Q: The target is the bacterial transcription factor NikR nickel binding C-terminal domain-containing protein.

Target sequence: MSKRVGFVGIIIEDRKKAAHAVNEILSEHAEIIVARVGLPYRERGCSVITLIVDATTDELGALTGRLGALDGVTVKSGLTKQSPS

Starting minibinder sequence: SQVNEIEFISSRLRKLSEETREEVKELLRERFEVIASLLSESQKEIAKKILELAIELAEEHDGTTYIYLVFEDENGNGVWVIIRIQ

Folding the sequences together gives this model.
């Protein structure tokens, strides 16, 4: 399957509980992450992270699935090009 | 204090095809607006300029570009920019 450019939006509601796990997962998927922009400290007690990825649909699914399984973490993602059929 | 920090990390941009690289840059700018909406207007203007610097540096160097932007207040006064390229 071919790689596509996409994004992963991550919201961490309680950074003390989930941030370590999020960072571990991102580290393990670093090969597909091209850019990362984040607000690691917010006065409202949550973190917002945007990833730009170059990934197959399977690789994106693995990353988003692991992130979404964490309590207090909300994930949205999208790819910019049509998948090959 | 209403100090905010923004972390920019980018790698491998030069290793992408030109088409893919332009797609990455376009998407990064588009998604950055979501982050920027959480900033004051003064902070937003500075953060957007720093984003363009980050992209430029990432395209000029093979390694990883790290940029840490720290605001001391919401009016854009007292801005610290730390740049590391590895």
């Amino acid at each position: 399957m071919s790689k596509r450019v996409g994004f992963v939006g991550i919201i961490i509601e309680d950074r003390k509980k989930a941030a370590h796990a999020v960072n571990e997962i991102l580290s393990e998927h670093a090969e597909i992450i091209v850019a990362r922009v984040g607000l690691p400290y917010r006065e409202r007690g949550c973190s917002v992270i945007t990833l730009i990825v170059d990934a197959t649909t399977d690789e994106l699914g693995a990353l988003t699935g692991r992130l979404g399984a964490l309590d207090g973490v909300t994930v949205k993602s999208g790819l910019t090009k049509q998948s090959p059929s | 204090s209403q100090v905010n920090e923004i972390e920019f990390i980018s790698s491998r941009l030069r290793k992408l095809s030109e088409e893919t690289r332009e797609e990455v840059k376009e998407l990064l700018r588009e998604r950055f607006e979501v982050i920027a909406s959480l900033l004051s207007e003064s902070q937003k203007e500075i953060a957007k300029k720093i984003l363009e610097l980050a992209i430029e540096l990432a395209e000029e160097h093979d390694g990883t570009t790290y940029i840490y932007l720290v605001f001391e207040d919401e009016n854009g006064n007292g801005v610290w920019v730390i740049i590391r390229i590895q």

A: All structures and outcomes here come from computational predictions of the binding interface, not from measurements.

Q: What does the binder mutation Phe8Ile do?

A: Predicted binding is greatly reduced. In the parent, meaning the best design so far, Phe8 lies on the first strand against target Val37. The mutant has no reliable bound model, so it is only an inference that this arrangement needs the ring.

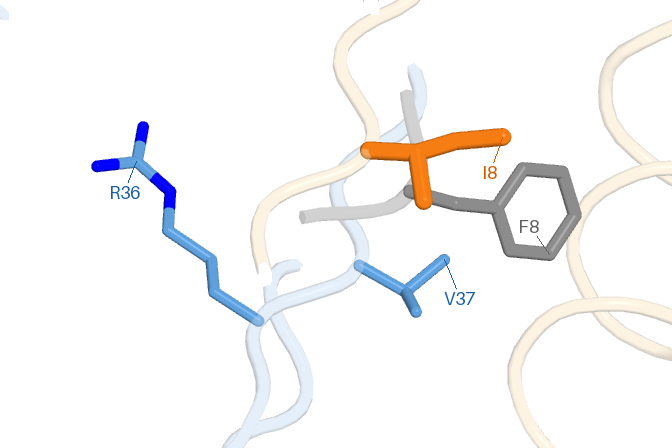
Phe8Ile near target Arg36 and Val37, with the old side chain gray, the new one orange and target residues blue. Throughout, dashed lines are the polar contacts of just the one model drawn; a bond that most other predictions lack is treated as absent in the text.

Q: What about Arg31Trp, on the binder's second helix?

A: It is predicted to be very harmful. Arg31 rests against target Phe7 and Thr50. A rigid indole may not fit where the flexible arginine does, though the mutant's placement is uncertain.

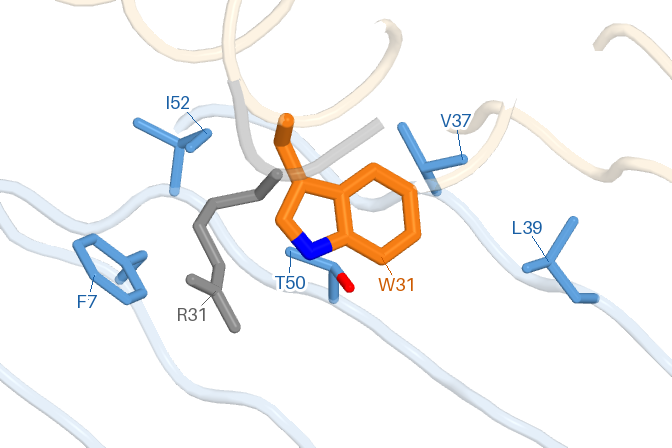
Arg31Trp with target Phe7, Val37, Leu39, Thr50 and Ile52.

Q: And Phe32Asn, next along that helix?

A: The modelled interaction gets much weaker. Phe32 makes a hydrophobic contact with target Val37, which a small polar amide would probably cover poorly. No convincing complex emerges.

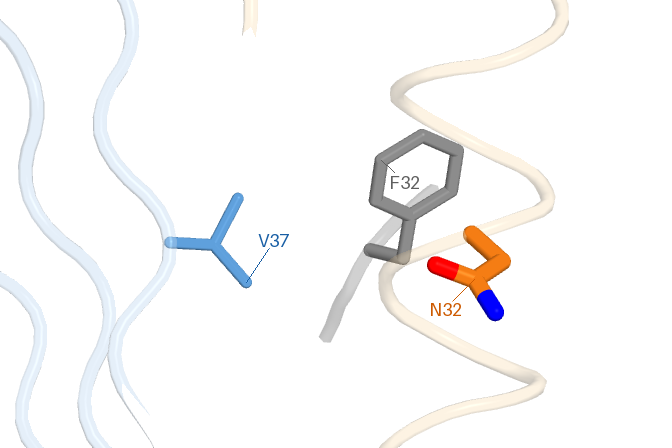
Phe32Asn beside target Val37.

Q: How does Glu5Leu fare?

A: Predicted binding falls sharply. Glu5, on the first strand, only grazes target Gly38, Leu39 and Pro40. Those light contacts do not explain why the leucine mutant lacks a dependable pose.

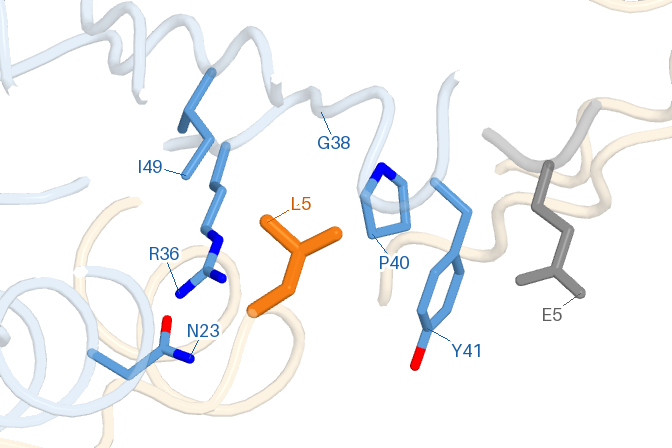
Glu5Leu laid onto the parent's pose, with target Asn23, Arg36, Gly38, Pro40, Tyr41 and Ile49.

Q: What happens with Glu23Tyr?

A: This mutation is expected to do considerable harm. Glu23, on the second helix, leans on target Val5. There may be too little room for an aromatic ring, but the mutant cannot be positioned with confidence.

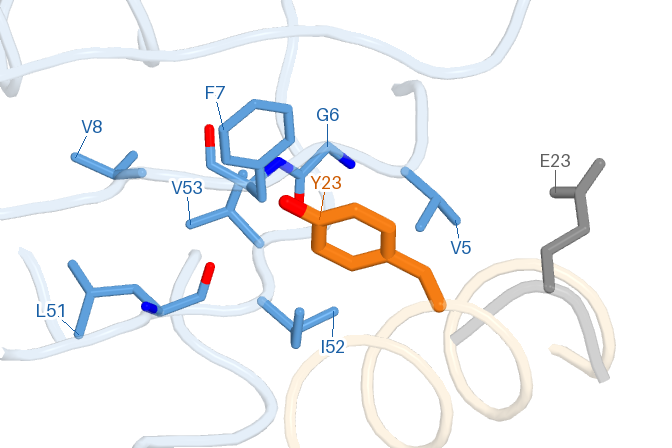
Glu23Tyr on the parent's pose, with target Val5 to Val8 and Leu51 to Val53.

Q: And reversing a charge with Glu7Lys?

A: The modelled interaction becomes far weaker. On the first strand, Glu7 forms a backbone hydrogen bond with the backbone of target Gly38. Lysine could make that bond too, so the loss of a clear pose may reflect its positive charge.

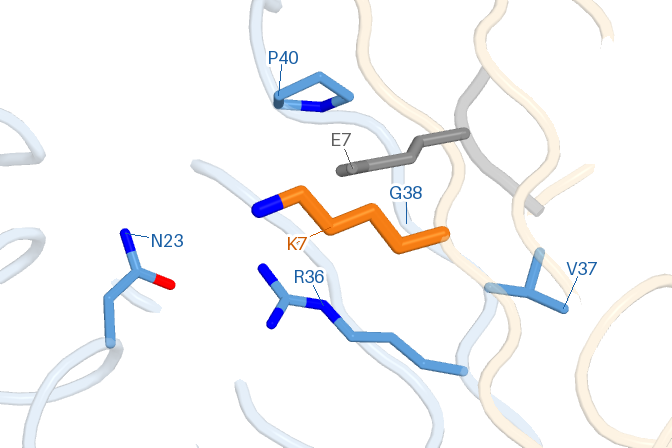
Glu7Lys on the parent's pose, with target Asn23, Arg36, Val37, Gly38 and Pro40.

Q: What does Thr20Met do?

A: It strongly reduces predicted binding. Thr20, on the second helix, just brushes target Val5 and Asp54. Methionine is longer and lacks the hydroxyl, but with no trustworthy model of the mutant, the cause is unclear.

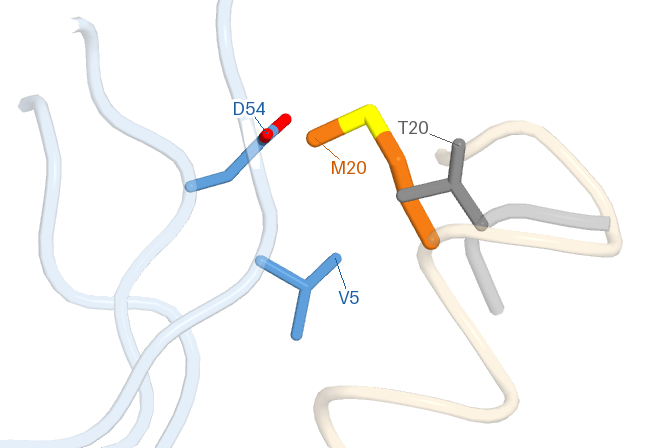
Thr20Met on the parent's pose, with target Val5 and Asp54.

Q: How about Leu13Tyr, on the first helix?

A: It is predicted to be highly harmful. Leu13 has only marginal contact with target Val34, and the mutant's binding geometry is unresolved. That contact alone does not account for the effect.

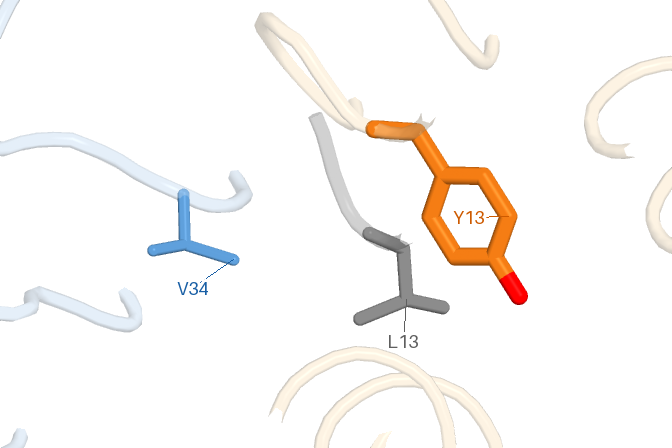
Leu13Tyr beside target Val34.

Q: Back on the first strand, what about Phe8Val?

A: Predicted binding is much reduced. As with isoleucine, no reliable complex forms, which suggests that in this parent a smaller, branched side chain cannot replace the ring against target Val37.

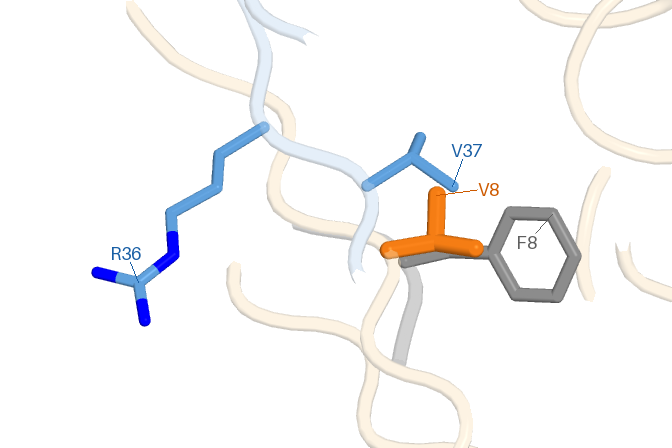
Phe8Val with target Arg36 and Val37.

Q: What comes of Leu38Phe?

A: A much weaker modelled interaction. Binder Leu38, on the second helix, nestles against target Leu39 and Val48. Phenylalanine is also hydrophobic, so size or shape may be the problem, although its contacts cannot be assigned.

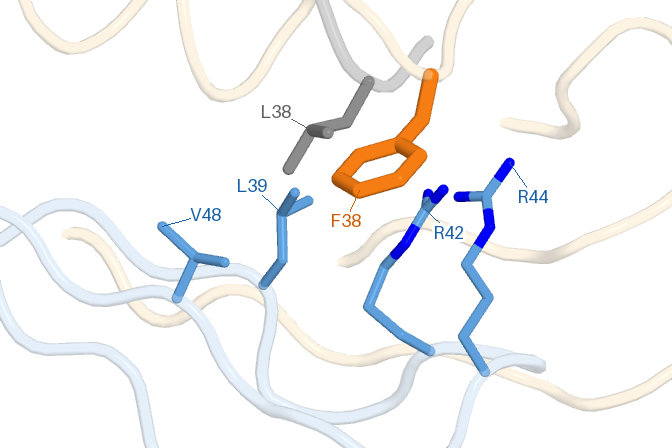
Leu38Phe on the parent's pose, with target Leu39, Arg42, Arg44 and Val48.

Q: And Leu39Asp, in the binder loop just after it?

A: Predicted binding drops steeply. Binder Leu39 lightly touches the target's own Leu39. A charge beside that hydrophobic side chain could be costly, but the mutant gives no firm pose to check this against.

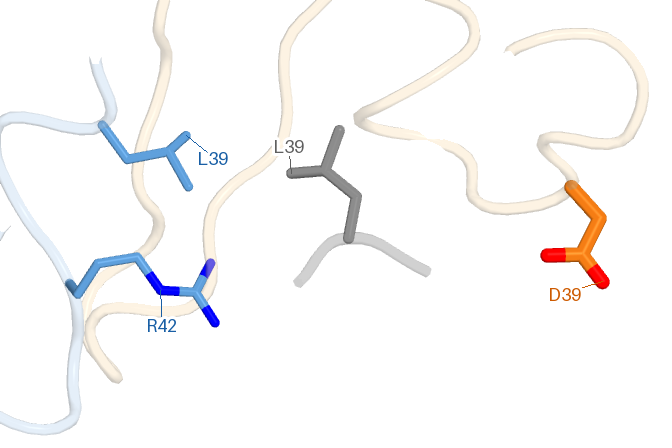
Binder Leu39Asp on the parent's pose, with target Leu39 and Arg42.

Q: What does Phe8Tyr do?

A: It is predicted to be severely harmful. Tyrosine keeps the ring that meets target Val37 and adds only a hydroxyl, yet no credible complex results. This parent seems sensitive to both shape and polarity here.

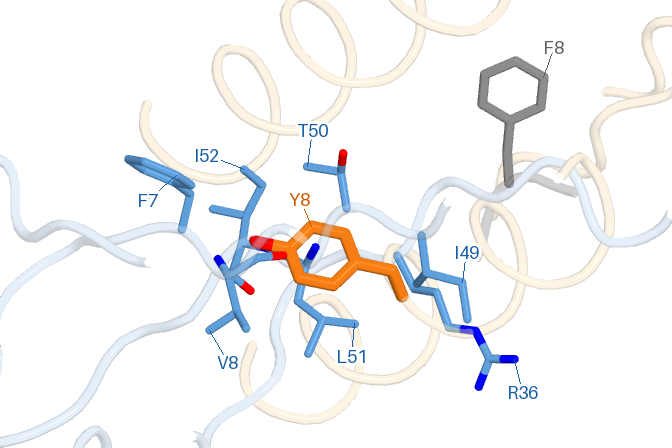
Phe8Tyr on the parent's pose, with target Phe7, Val8, Arg36 and Ile49 to Ile52.

Q: How does Val24Tyr compare with the parent?

A: Its modelled interaction is far weaker. Val24, on the second helix, fits against target Val5 and Ile52. Tyrosine's bulk could push the helix off these strands, though where the mutant sits is uncertain.

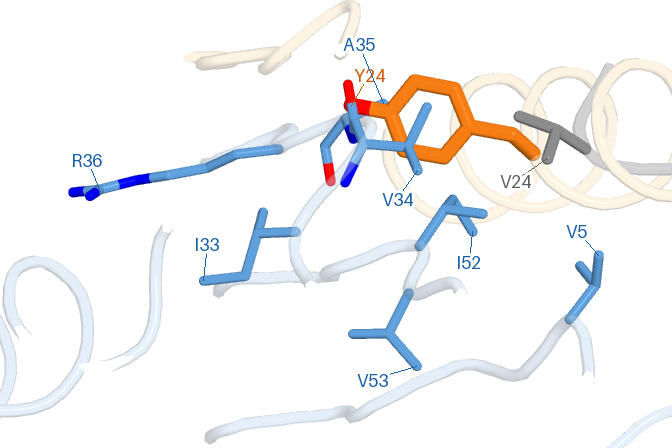
Val24Tyr on the parent's pose, with target Val5, Ile33 to Arg36, Ile52 and Val53.

Q: And Leu27Phe, a helical turn further on?

A: Predicted binding is heavily reduced. Leu27 is tucked among target Val5, Gly6, Phe7, Ile52 and Thr80, a space that may be too snug for a phenyl ring. The mutant has no dependable pose, and the starting design remains the parent.

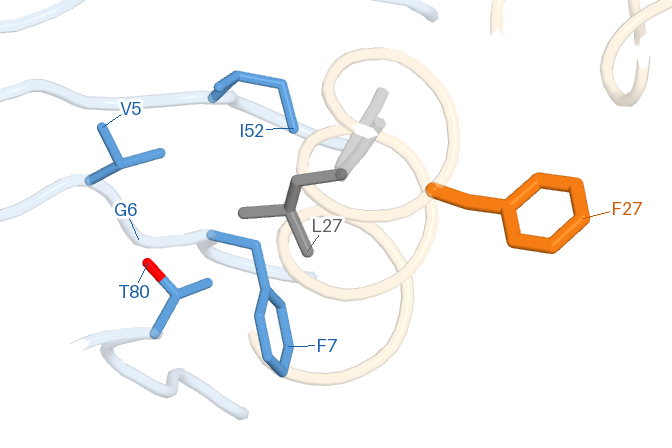
Leu27Phe on the parent's pose, with target Val5, Gly6, Phe7, Ile52 and Thr80.

Q: What about Asn4Leu, on the first strand?

A: Predicted binding is greatly improved, and this mutant becomes the parent. Asn4 only skims target Arg42, whereas Leu4 settles against target Leu39, a good hydrophobic match. Binder Ser10 loses its hydrogen bond to the backbone of target Val34, and binder Leu16 loses its contact with that valine.

Meanwhile, binder Ile6 moves from target Leu39 to Val37, and binder Phe8 from target Val37 to Ala35. The strand appears to slide by two residues, perhaps anchored by the new leucine.

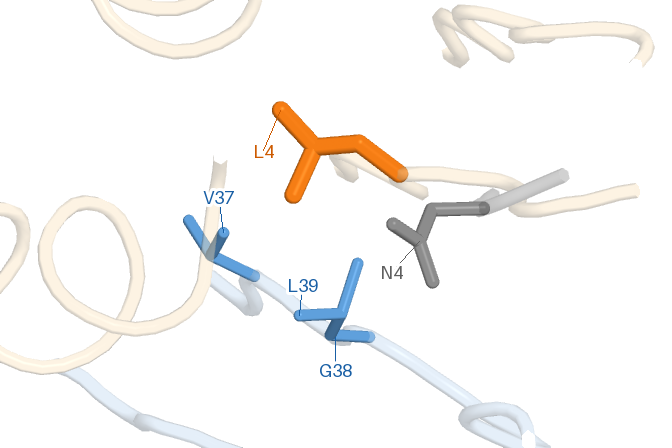
Asn4Leu, with the old binder laid onto the new pose beside target Val37, Gly38 and Leu39.

Q: With Leu4 in place, what does Ile6Ser do?

A: The modelled interaction gets much weaker. Ile6 covers target Val37 in this parent, and serine is probably too small and polar to do the same. The mutant cannot be placed reliably.

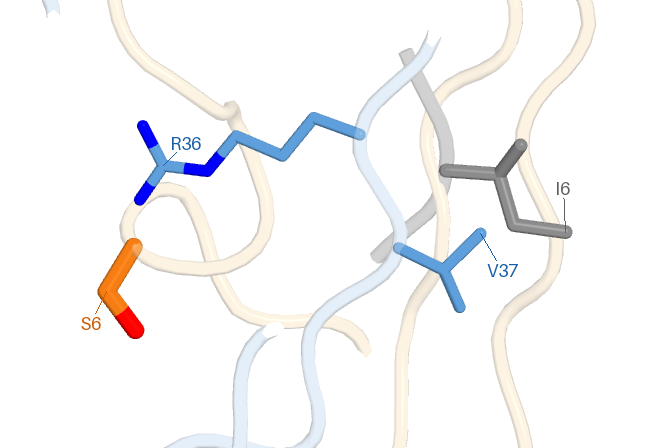
Ile6Ser on the parent's pose, with target Arg36 and Val37.

Q: And Ile35Met, on the second helix?

A: It is predicted to be very harmful. Ile35 contacts target Val37 and Leu39. Methionine keeps both and also reaches target Gly38, Val48 and Ile49, while binder Leu27 loses touch with target Thr80. The wider reach does not explain the result; one possibility is that ordering a long, flexible side chain costs more than it gains.

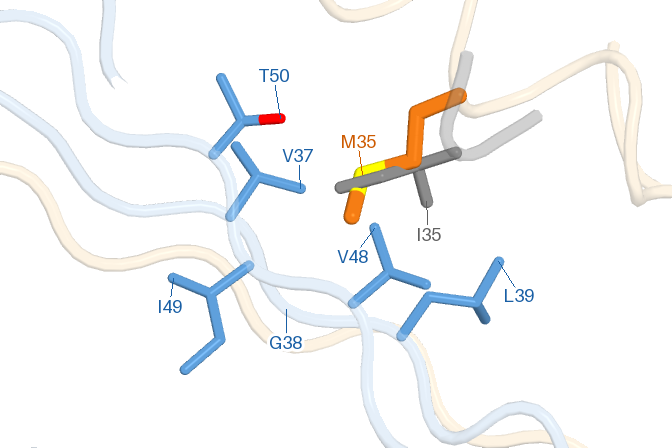
Ile35Met with target Val37 to Leu39 and Val48 to Thr50.

Q: How does Leu4Val fare?

A: Predicted binding is reduced, so Leu4 stays. The shorter valine hardly reaches target Leu39. Binder Ile6 picks up that contact and binder Leu16 regains target Val34, which hints at a partial return to the starting arrangement.

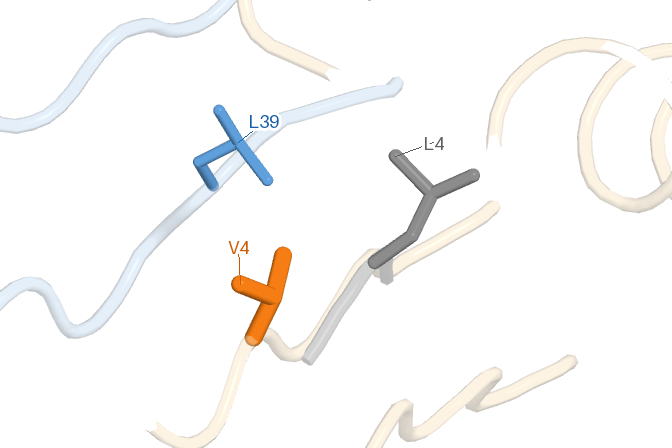
Leu4Val, with the old binder laid onto the new pose beside target Leu39.

Q: What does Phe8Ile do in the Leu4 parent?

A: Here it is predicted to be helpful, and it is kept. Phe8 lies against target Ala35 in this parent, while Ile8 only brushes target Val34 and Ala35. On the binder's second helix, Arg31 gains target Ile52 and Ile35 gains target Val48, though Leu27 loses target Thr80.

The smaller side chain may let that helix settle differently. The same mutation is predicted to be very harmful when position 8 faces target Val37, so its effect seems to depend on how the strand is aligned.

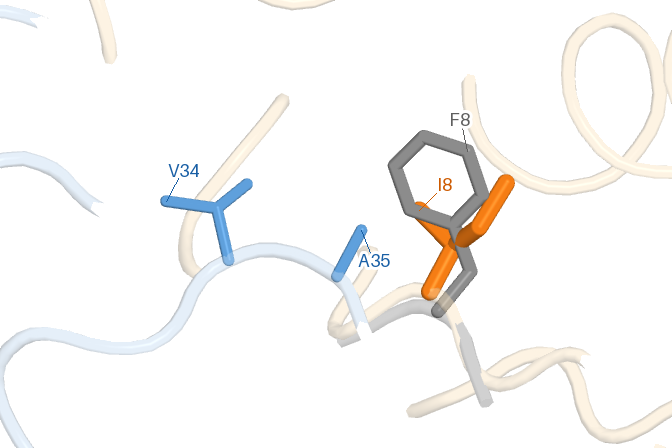
Phe8Ile with target Val34 and Ala35.

Q: Which design comes out best overall?

A: The one carrying Asn4Leu and Phe8Ile. Its predicted binding is much improved over the start, and its interface is modelled with confidence.

Final sequence: SQVLEIEIISSRLRKLSEETREEVKELLRERFEVIASLLSESQKEIAKKILELAIELAEEHDGTTYIYLVFEDENGNGVWVIIRIQ

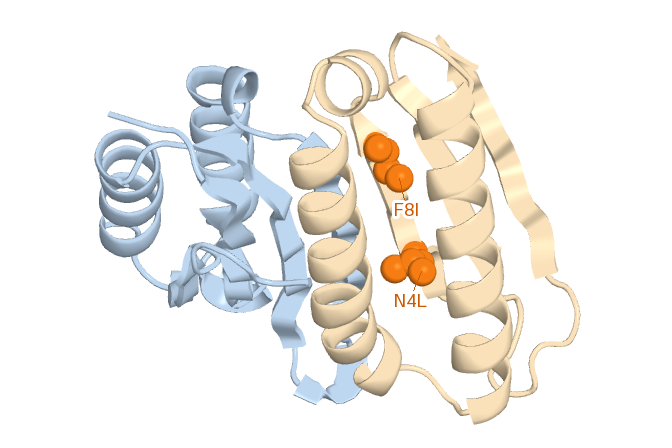
The whole final complex, with the target pale blue, the binder pale orange and side chains that differ from the start as orange spheres.

Q: What does this target want from a binder?

A: The predictions favor a strand that pairs with the target's strand, with a helix covering the hydrophobic surface alongside. Binder Glu5, Glu7 and Ile9 make backbone hydrogen bonds to target Gly38, Arg36 and Val34, respectively. At either end, binder Gln2 bonds to the backbone of target Pro40, and binder Arg12 to that of target Ala30 and Ile33.

On the strand, they favor leucine at position 4 to reach target Leu39 and a hydrophobic Ile6 over target Val37. Isoleucine is preferred to phenylalanine at position 8 only in the parent carrying Leu4.

On the helix, they favor aliphatic Val24 and Leu27 against target Val5 and Ile52, flexible Arg31 against target Phe7, and hydrophobic Phe32, Ile35 and Leu38 over the patch formed by target Val37 and Leu39.

Judging mostly from the starting design, the predictions argue against bulky aromatic replacements at binder positions 13, 23, 24, 27, 31 and 38, and small polar residues at 6, 32 and 39. They also disfavor methionine at 20 or 35, leucine at 5 and lysine at 7.